The target was a BON domain-containing protein from an unclassified *Rhizobium*; the sequence used may be a single domain of it. The binder was a 90-residue minibinder.

Target sequence: MVYKERTFFGTDPGDAAANQPADLEARVADTLAAMRDAEVSDVSVVARGSTIVLAGFIGSPDEADRAVDAAKSVEGVDAVINQMTIPPLRG

Starting binder sequence: SSPAERRYRAAAALYREAMFDYLVGNGHSYSEEIYNFLQQYAIVLENAIEEADSPAKRAKYERELRINRKYLDYLERLKAEEEAAAKADD

Predicted complex (target, then binder):
Amino acid sequence: MVYKERTFFGTDPGDAAANQPADLEARVADTLAAMRDAEVSDVSVVARGSTIVLAGFIGSPDEADRAVDAAKSVEGVDAVINQMTIPPLRG
Amino acid sequence: SSPAERRYRAAAALYREAMFDYLVGNGHSYSEEIYNFLQQYAIVLENAIEEADSPAKRAKYERELRINRKYLDYLERLKAEEEAAAKADD
């Protein structure tokens, strides 16, 4: 049986080493990357202890709310600070 | 890794942390200080890309530079909107 584990933006040194200090940040980034109801390719994730800061750019307030909720759903996240920017719609 | 790679990697990390500290404390307001900071960060990221010793590191910095350029564009737009709003109040 093949077990698959998703990694997002990479913990580079050959895969996730379990229990690395950045493990929470990587798991949140993976959870955001798996979202189907928000475009998060320009969202930056930083873990400060058990607090997650979301920054960068997202397309709408609804998508931002969903990204915040998704980050909150990750085990070990005590708080989420939303600092994402919603730019005006432009081509 | 080369000394240059280590130096620019460390600088990029410090700028990234400073950017997040600013955002937590100040939000999205325009200031010349944050605009100049982001221009400096872009230069550091360009050098980190040049000195990167793996495709994964290079891709990471390229993503950060793209986001940095979006911040610069956004702040320019915000400044222009503030100037237009001030003019309309006359």

The site on the target centred on a strand running from Val43 to Arg48, with Thr51, Val53 and Ala55 beside it. Loops added Asp42, Phe57, Gln83 and Thr85, and a helix contributed Glu25. The surface thus combined an apolar strip with charges of both signs. The starting binder met it mainly through helices 1 and 3. All structures here were models, and every shift in binding was a computed estimate, not a laboratory measurement. Each candidate was compared with the reference, the best design so far.

**Candidate 1: R77Q**

The edit replaced Arg77, on helix 3 of the binder, with glutamine. The arginine lay near the target's Arg90, a residue of like charge, and had no favourable contact there. Computed binding was essentially unchanged, and the reference stayed as it was. Gln77 found no lasting partner on the target, while a hydrogen bond from the backbone of binder Glu17 to target Arg48 disappeared. Relief of the like-charge approach probably counted for little at so sparsely engaged a position.

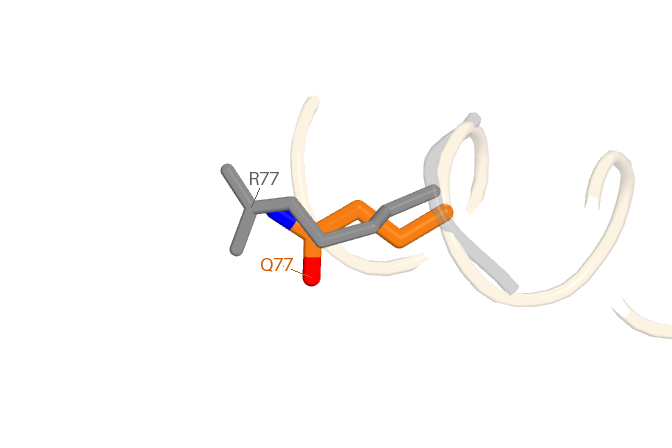
Close-up of R77Q, with the old side chain in gray and the new one in orange; no target residue, which would be blue, is close enough to be drawn. Each close-up shows one of several predicted models, with close polar atoms joined by dashes; a bond that most other predictions lack is treated as absent in the text.

**Candidate 2: I34W**

Ile34 sat on helix 2 of the binder and had no steady contact with the target. The edit made it tryptophan. Predicted affinity increased, and Trp34 was carried into the reference. The new side chain did not touch the target either. Elsewhere, binder Glu64 gained a hydrogen bond to target Ser44, and binder Leu23 lost its packing against target Gln83. These contacts do not directly explain the gain; the larger aromatic ring may have acted within the binder itself.

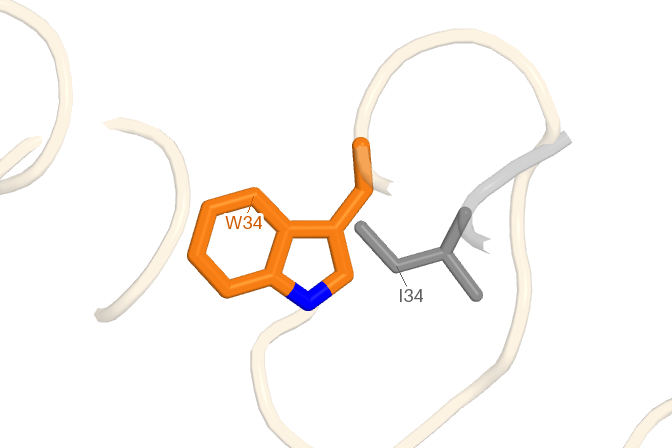
Close-up of I34W on helix 2 of the binder, with no target residue near enough to be drawn.

**Candidate 3: L23Q and R77S**

Leu23, on helix 1, rested against target Val46, Val53 and Ala55, and its backbone hydrogen-bonded to target Gln83. Arg77 only grazed target Pro88. The edits introduced glutamine and serine. Computed binding went down, so the reference was kept. Gln23 retained only slight contact with Ala55 and Gln83, Ser77 had none, and binder Phe20 lost target Ala47. A polar side chain probably suited the apolar strip poorly, though the two edits were not separated.

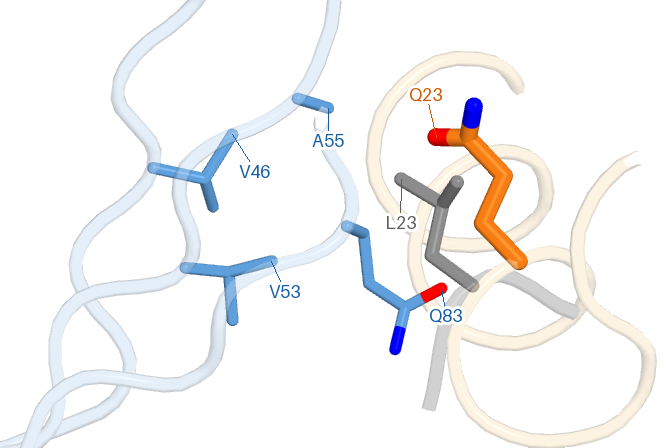
Close-up of L23Q beside target residues Val46, Val53, Ala55 and Gln83.

**Candidate 4: R16I and I67A**

Arg16, on helix 1, formed a salt bridge with target Glu25, hydrogen-bonded through its side chain to the backbone of Val45, and lay against Val46. Ile67, on helix 3, covered target Asp42 and Ser44. The edits put isoleucine at 16 and alanine at 67. There was a steep fall in predicted affinity, and the reference stood. The model gave no trustworthy placement, so new contacts cannot be described. Loss of the positive charge facing Glu25 may have contributed, as may the smaller residue at 67.

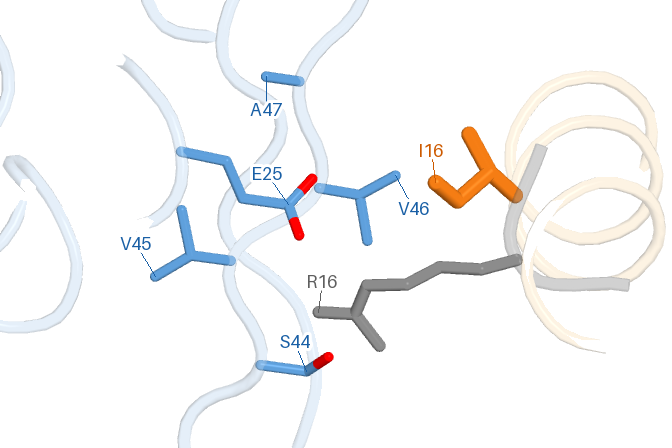
Close-up of R16I, laid onto the earlier design's pose, near target residues Glu25, Ser44, Val45, Val46 and Ala47.

**Candidate 5: F20L**

Phe20, on helix 1, spread across target Val46, Ala47, Arg48, Thr51 and Val53. The edit substituted leucine. Computed binding dropped sharply, leaving the reference in place. Leu20 kept only Val46 and Val53. Binder Leu23 also lost Val53 and Ala55, and the bond between binder Glu64 and target Ser44 vanished. The smaller, non-aromatic side chain probably covered too little of the strand surface.

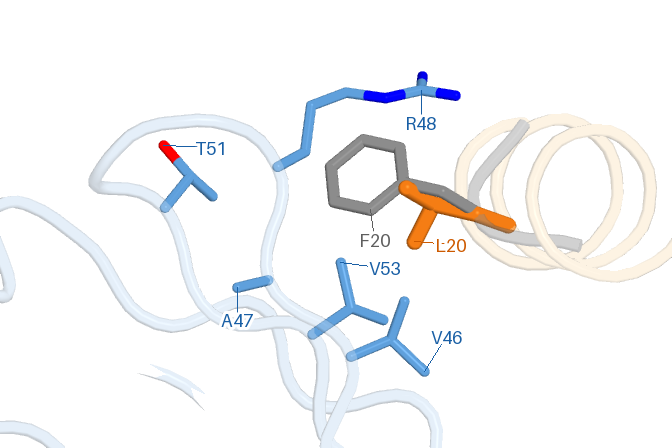
Close-up of F20L against target residues Val46, Ala47, Arg48, Thr51 and Val53.

**Candidate 6: I67T**

Here Ile67, which packed against target Asp42 and Ser44, became threonine. Predicted affinity decreased by a large margin, and the edit was not kept. Thr67 made only glancing contact with Asp42, Ser44, Gly56 and Phe57. Binder His28 gained a side-chain hydrogen bond to the backbone of target Gln83, evidently without making up the difference. The likely cause was the loss of apolar bulk.

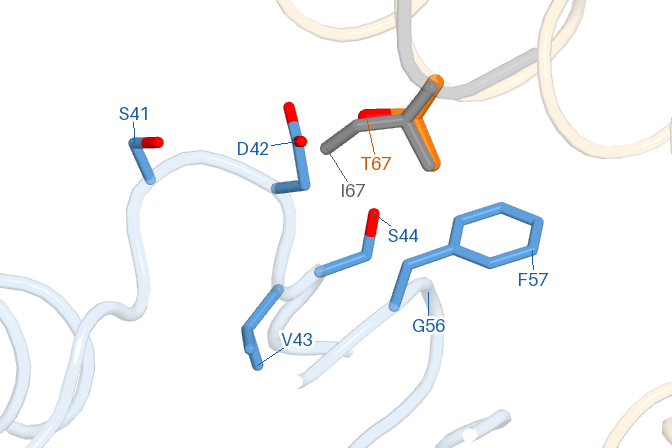
Close-up of I67T among target residues Ser41, Asp42, Val43, Ser44, Gly56 and Phe57.

**Candidate 7: D21E and R63H**

Asp21, on helix 1, held a salt bridge with target Arg48. Arg63, on helix 3, used its side chain to hydrogen-bond to the backbone of target Val40, Ser41 and Val43. The edits were to glutamate and histidine. Computed binding went down, and the reference was unchanged. Glu21 preserved the salt bridge, whereas His63 reached only the Ser41 backbone. Binder Val24 gained target Ile81, but Glu17 lost its backbone bond to Arg48 and Leu23 lost Ala55. The reduced hydrogen bonding at 63 is a plausible reason, not an isolated one.

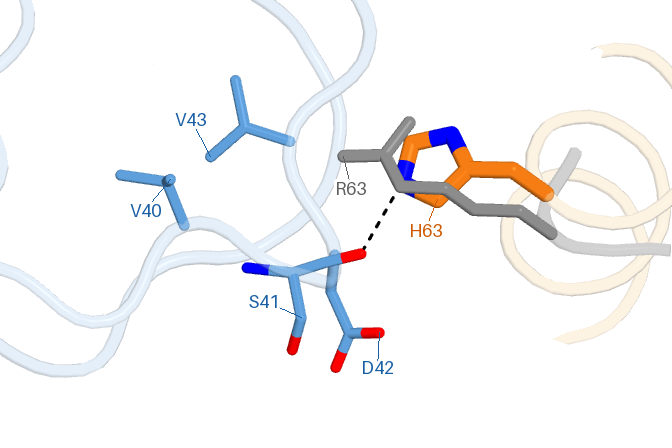
Close-up of R63H facing target residues Val40, Ser41, Asp42 and Val43.

**Candidate 8: R77Y**

This edit placed tyrosine at position 77, where the arginine had only brushed target Pro88. There was no appreciable change in predicted affinity, and the reference was retained. Tyr77 touched Pro88 just as lightly, and binder His28 gained contact with target Thr85. With so little altered at the position itself, a level result was unsurprising.

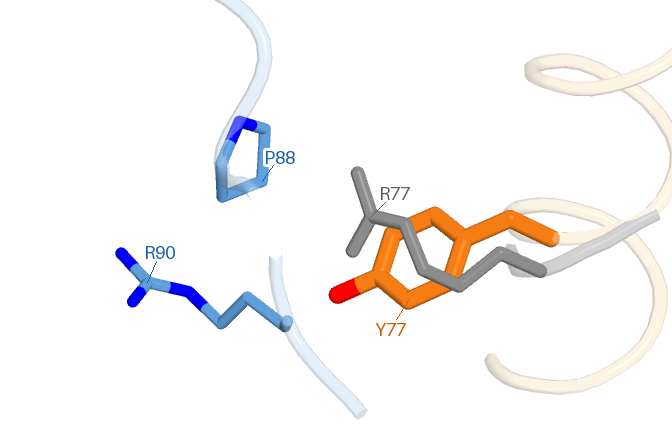
Close-up of R77Y near target residues Pro88 and Arg90.

**Candidate 9: R63N**

Arg63, with its side-chain hydrogen bonds to the backbone of target Val40, Ser41 and Val43, was replaced by asparagine. The result was a decrease in computed binding, and the reference remained. Asn63 had no steady contact with the target, although binder Val24 gained Ile81. Asparagine is polar but much shorter, which probably left those backbone groups unserved.

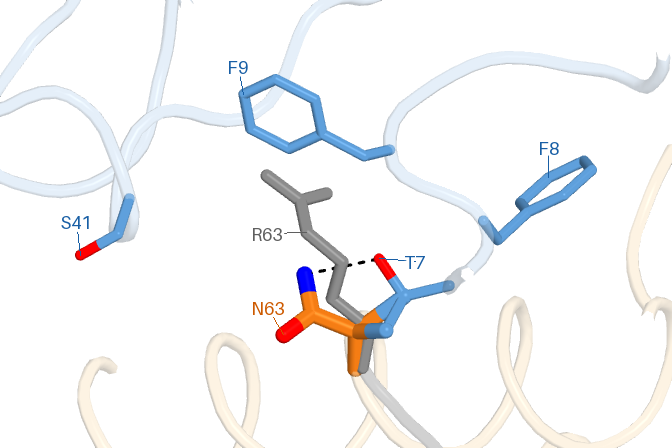
Close-up of R63N, with the old binder laid onto the new pose, near target residues Thr7, Phe8, Phe9 and Ser41.

**Candidate 10: R66I**

Arg66, on helix 3, formed a salt bridge with target Asp42 and a side-chain hydrogen bond to the backbone of Ser41. The edit made it isoleucine. Predicted affinity decreased severely, so Arg66 was kept. Ile66 touched nothing steadily on the target. An apolar side chain could not replace the charge pairing with Asp42, the probable reason for the fall.

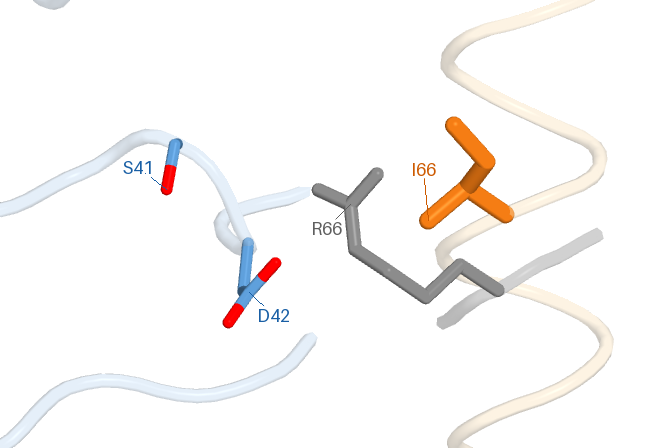
Close-up of R66I beside target residues Ser41 and Asp42.

**Candidate 11: K70A**

Lys70, on helix 3, formed a salt bridge with target Asp42 and lay along Phe57. The edit cut it back to alanine. Down went computed binding, and the reference held. Ala70 still met Phe57 but had lost Asp42, while binder His28 gained a hydrogen bond to the backbone of target Gln83. The missing positive charge was the likely cost.

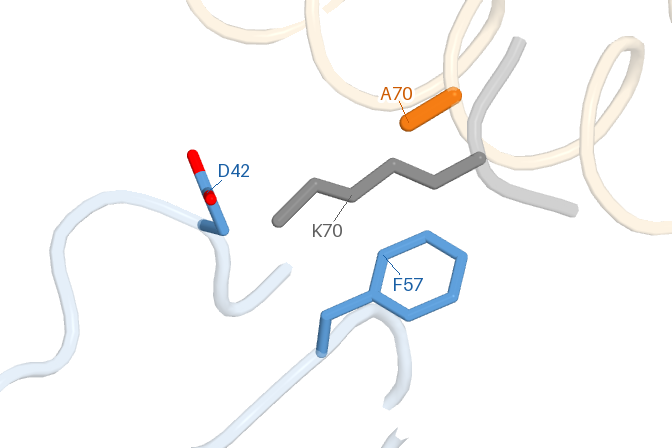
Close-up of K70A beside target residues Asp42 and Phe57.

**Candidate 12: R63T**

Threonine now took the place of Arg63 and its hydrogen bonds to the backbone of target Val40, Ser41 and Val43. Computed binding fell heavily, and the edit was dropped. Thr63 made only faint contact with Ser41. Like asparagine, it is short and uncharged, and it probably could not reach what the arginine had reached.

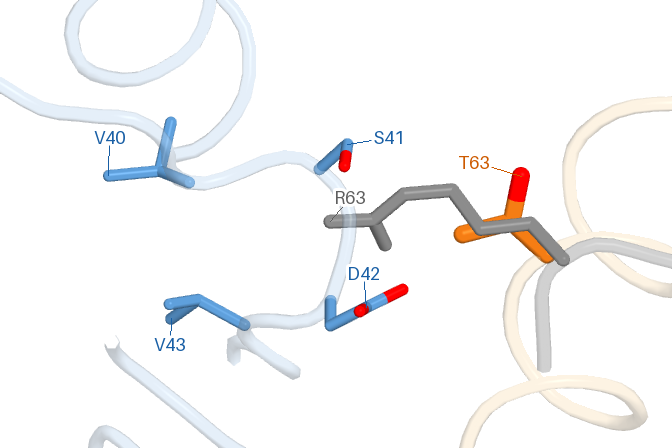
Close-up of R63T facing target residues Val40, Ser41, Asp42 and Val43.

**Candidate 13: M19R and R66E**

Met19, on helix 1, lightly touched target Ser44 and Val46. Arg66 held its salt bridge with Asp42 and its bond to the Ser41 backbone. The edits introduced arginine and glutamate. A large decrease in predicted affinity followed, and neither edit was kept. Arg19 gained a hydrogen bond to Ser44, but Glu66 had no steady contact. Placing a negative charge near Asp42 was probably unfavourable, although the pair leaves the share of each edit open.

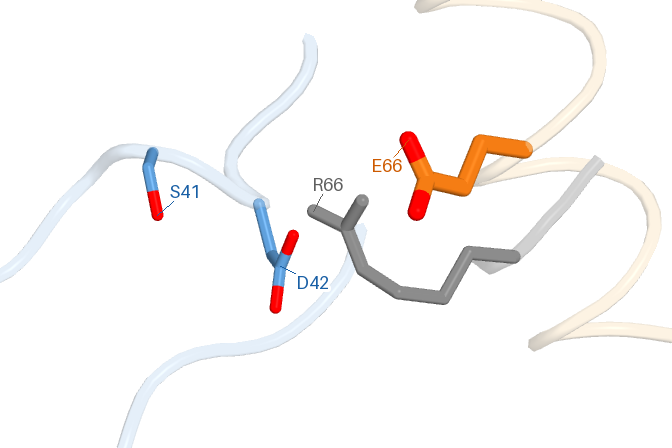
Close-up of R66E beside target residues Ser41 and Asp42.

**Candidate 14: Y71M**

Tyr71, on helix 3, hydrogen-bonded through its side chain to the backbone of target Gly56 and packed against Gly56 and Phe57. The edit made it methionine. Predicted affinity increased, and Met71 joined Trp34 in the reference. Met71 kept Phe57 but gave up Gly56, while binder His28 gained hydrogen bonds to the backbone of target Gln83 and Met84. An apolar side chain may simply have suited Phe57 well, but the contacts do not settle the matter.

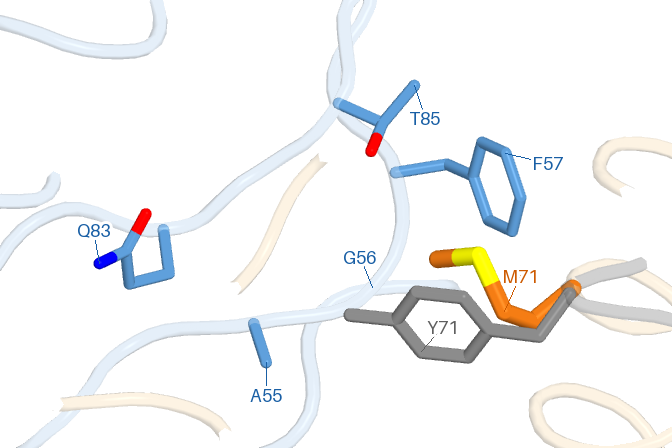
Close-up of Y71M among target residues Ala55, Gly56, Phe57, Gln83 and Thr85.

**Candidate 15: R16D and K60S**

Arg16 again paired with target Glu25, bonded to the Val45 backbone and packed against Val46; Lys60, on helix 3, barely reached Glu25. The edits were to aspartate and serine. Computed binding went down drastically, and the reference stood. The binder shifted on the target. Asp16 paired with target Arg6 but lay near the like-charged Glu25, and Ser60 touched nothing. New contacts included a salt bridge between binder Arg9 and target Asp15, but Phe20 lost Ala47 and Leu23 lost Val53. Reversing the charge near Glu25 was probably harmful, though K60S was not tested apart.

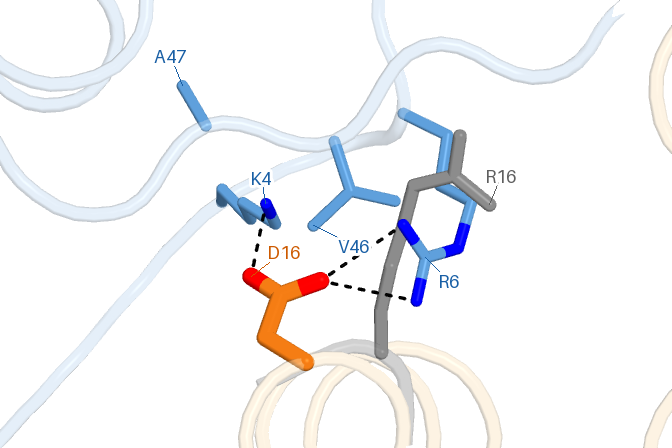
Close-up of R16D, with the old binder laid onto the new pose, near target residues Lys4, Arg6, Val46 and Ala47.

**Candidate 16: E17F and K70R**

Glu17, on helix 1, made a backbone hydrogen bond to target Arg48, and Lys70 bridged to Asp42 while lying along Phe57. The edits were to phenylalanine and arginine. Predicted affinity decreased, and both were set aside. Phe17 packed against Arg48 without the backbone bond; Arg70 reproduced the lysine's contacts. Binder Glu64 and Ile67 both lost Ser44. Removing a negative charge near Arg48 may have hurt, but the pair does not prove it.

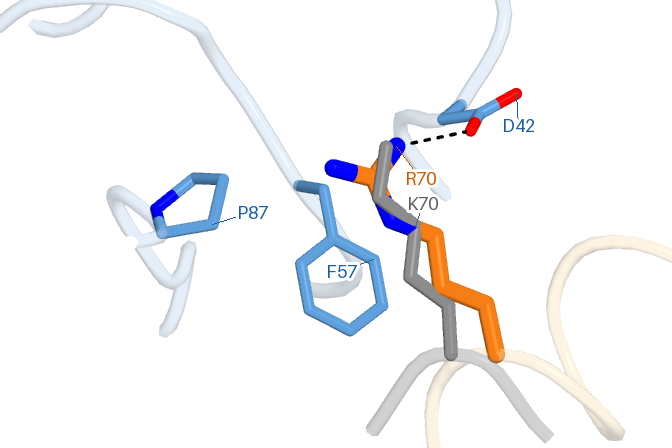
Close-up of K70R beside target residues Asp42, Phe57 and Pro87.

**Candidate 17: K70R and R77Y**

Lys70 had the same contacts with target Asp42 and Phe57, and Arg77 had no steady one. The edits introduced arginine and tyrosine. Computed binding went up, and both entered the reference. Arg70 kept the salt bridge and the packing on Phe57, while Tyr77 now lay against target Pro88. Binder Arg16 gained a hydrogen bond to Ser44, Glu17 a salt bridge with Arg48, and Leu23 contact with Val46. Aromatic packing on proline may have helped, but the gain belongs to the pair.

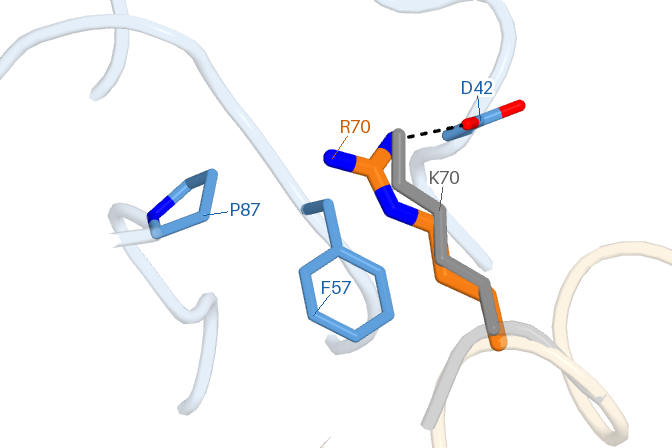
Close-up of K70R, made together with R77Y, beside target residues Asp42, Phe57 and Pro87.

**The final design**

Candidate 17 was the best overall, carrying I34W, Y71M, K70R and R77Y. Its predicted affinity was far above that of the starting design.

Final binder sequence: SSPAERRYRAAAALYREAMFDYLVGNGHSYSEEWYNFLQQYAIVLENAIEEADSPAKRAKYERELRINRRMLDYLEYLKAEEEAAAKADD

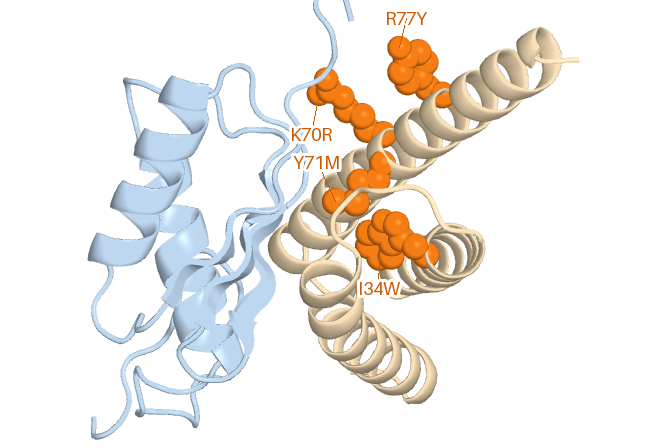
The whole final complex, with the target in pale blue, the binder in pale orange, and the side chains that differ from the start as orange spheres.

**What this target wants from a binder**

The predictions favor an apolar core on helix 1 set against the target's strand. Phenylalanine at 20 is the clearest need, since leucine alone cost much. Leucine at 23 fits the same strip, though its polar replacement was tested only alongside another edit.

On helix 3, they favor positive charge around target Asp42 and the neighbouring loop backbone. Arginine at 66 is strongly supported, and arginine at 63 outperformed asparagine and threonine, with histidine also poorer in a paired test. Position 70 needs a basic residue more than alanine; whether arginine beats lysine remains unresolved. Isoleucine at 67 should keep its apolar bulk, and methionine at 71 is favored over tyrosine.

Arginine at 16 suits target Glu25, although both replacements came with second edits. Acidic residues at 17 and 21 suit target Arg48, on similarly incomplete evidence. Position 77 is tolerant: glutamine and tyrosine alone changed little. Tryptophan at 34 is favored despite touching no target residue.

The main things to avoid are short or polar replacements in the apolar contacts, and lost or reversed positive charge facing Asp42 and, more tentatively, Glu25.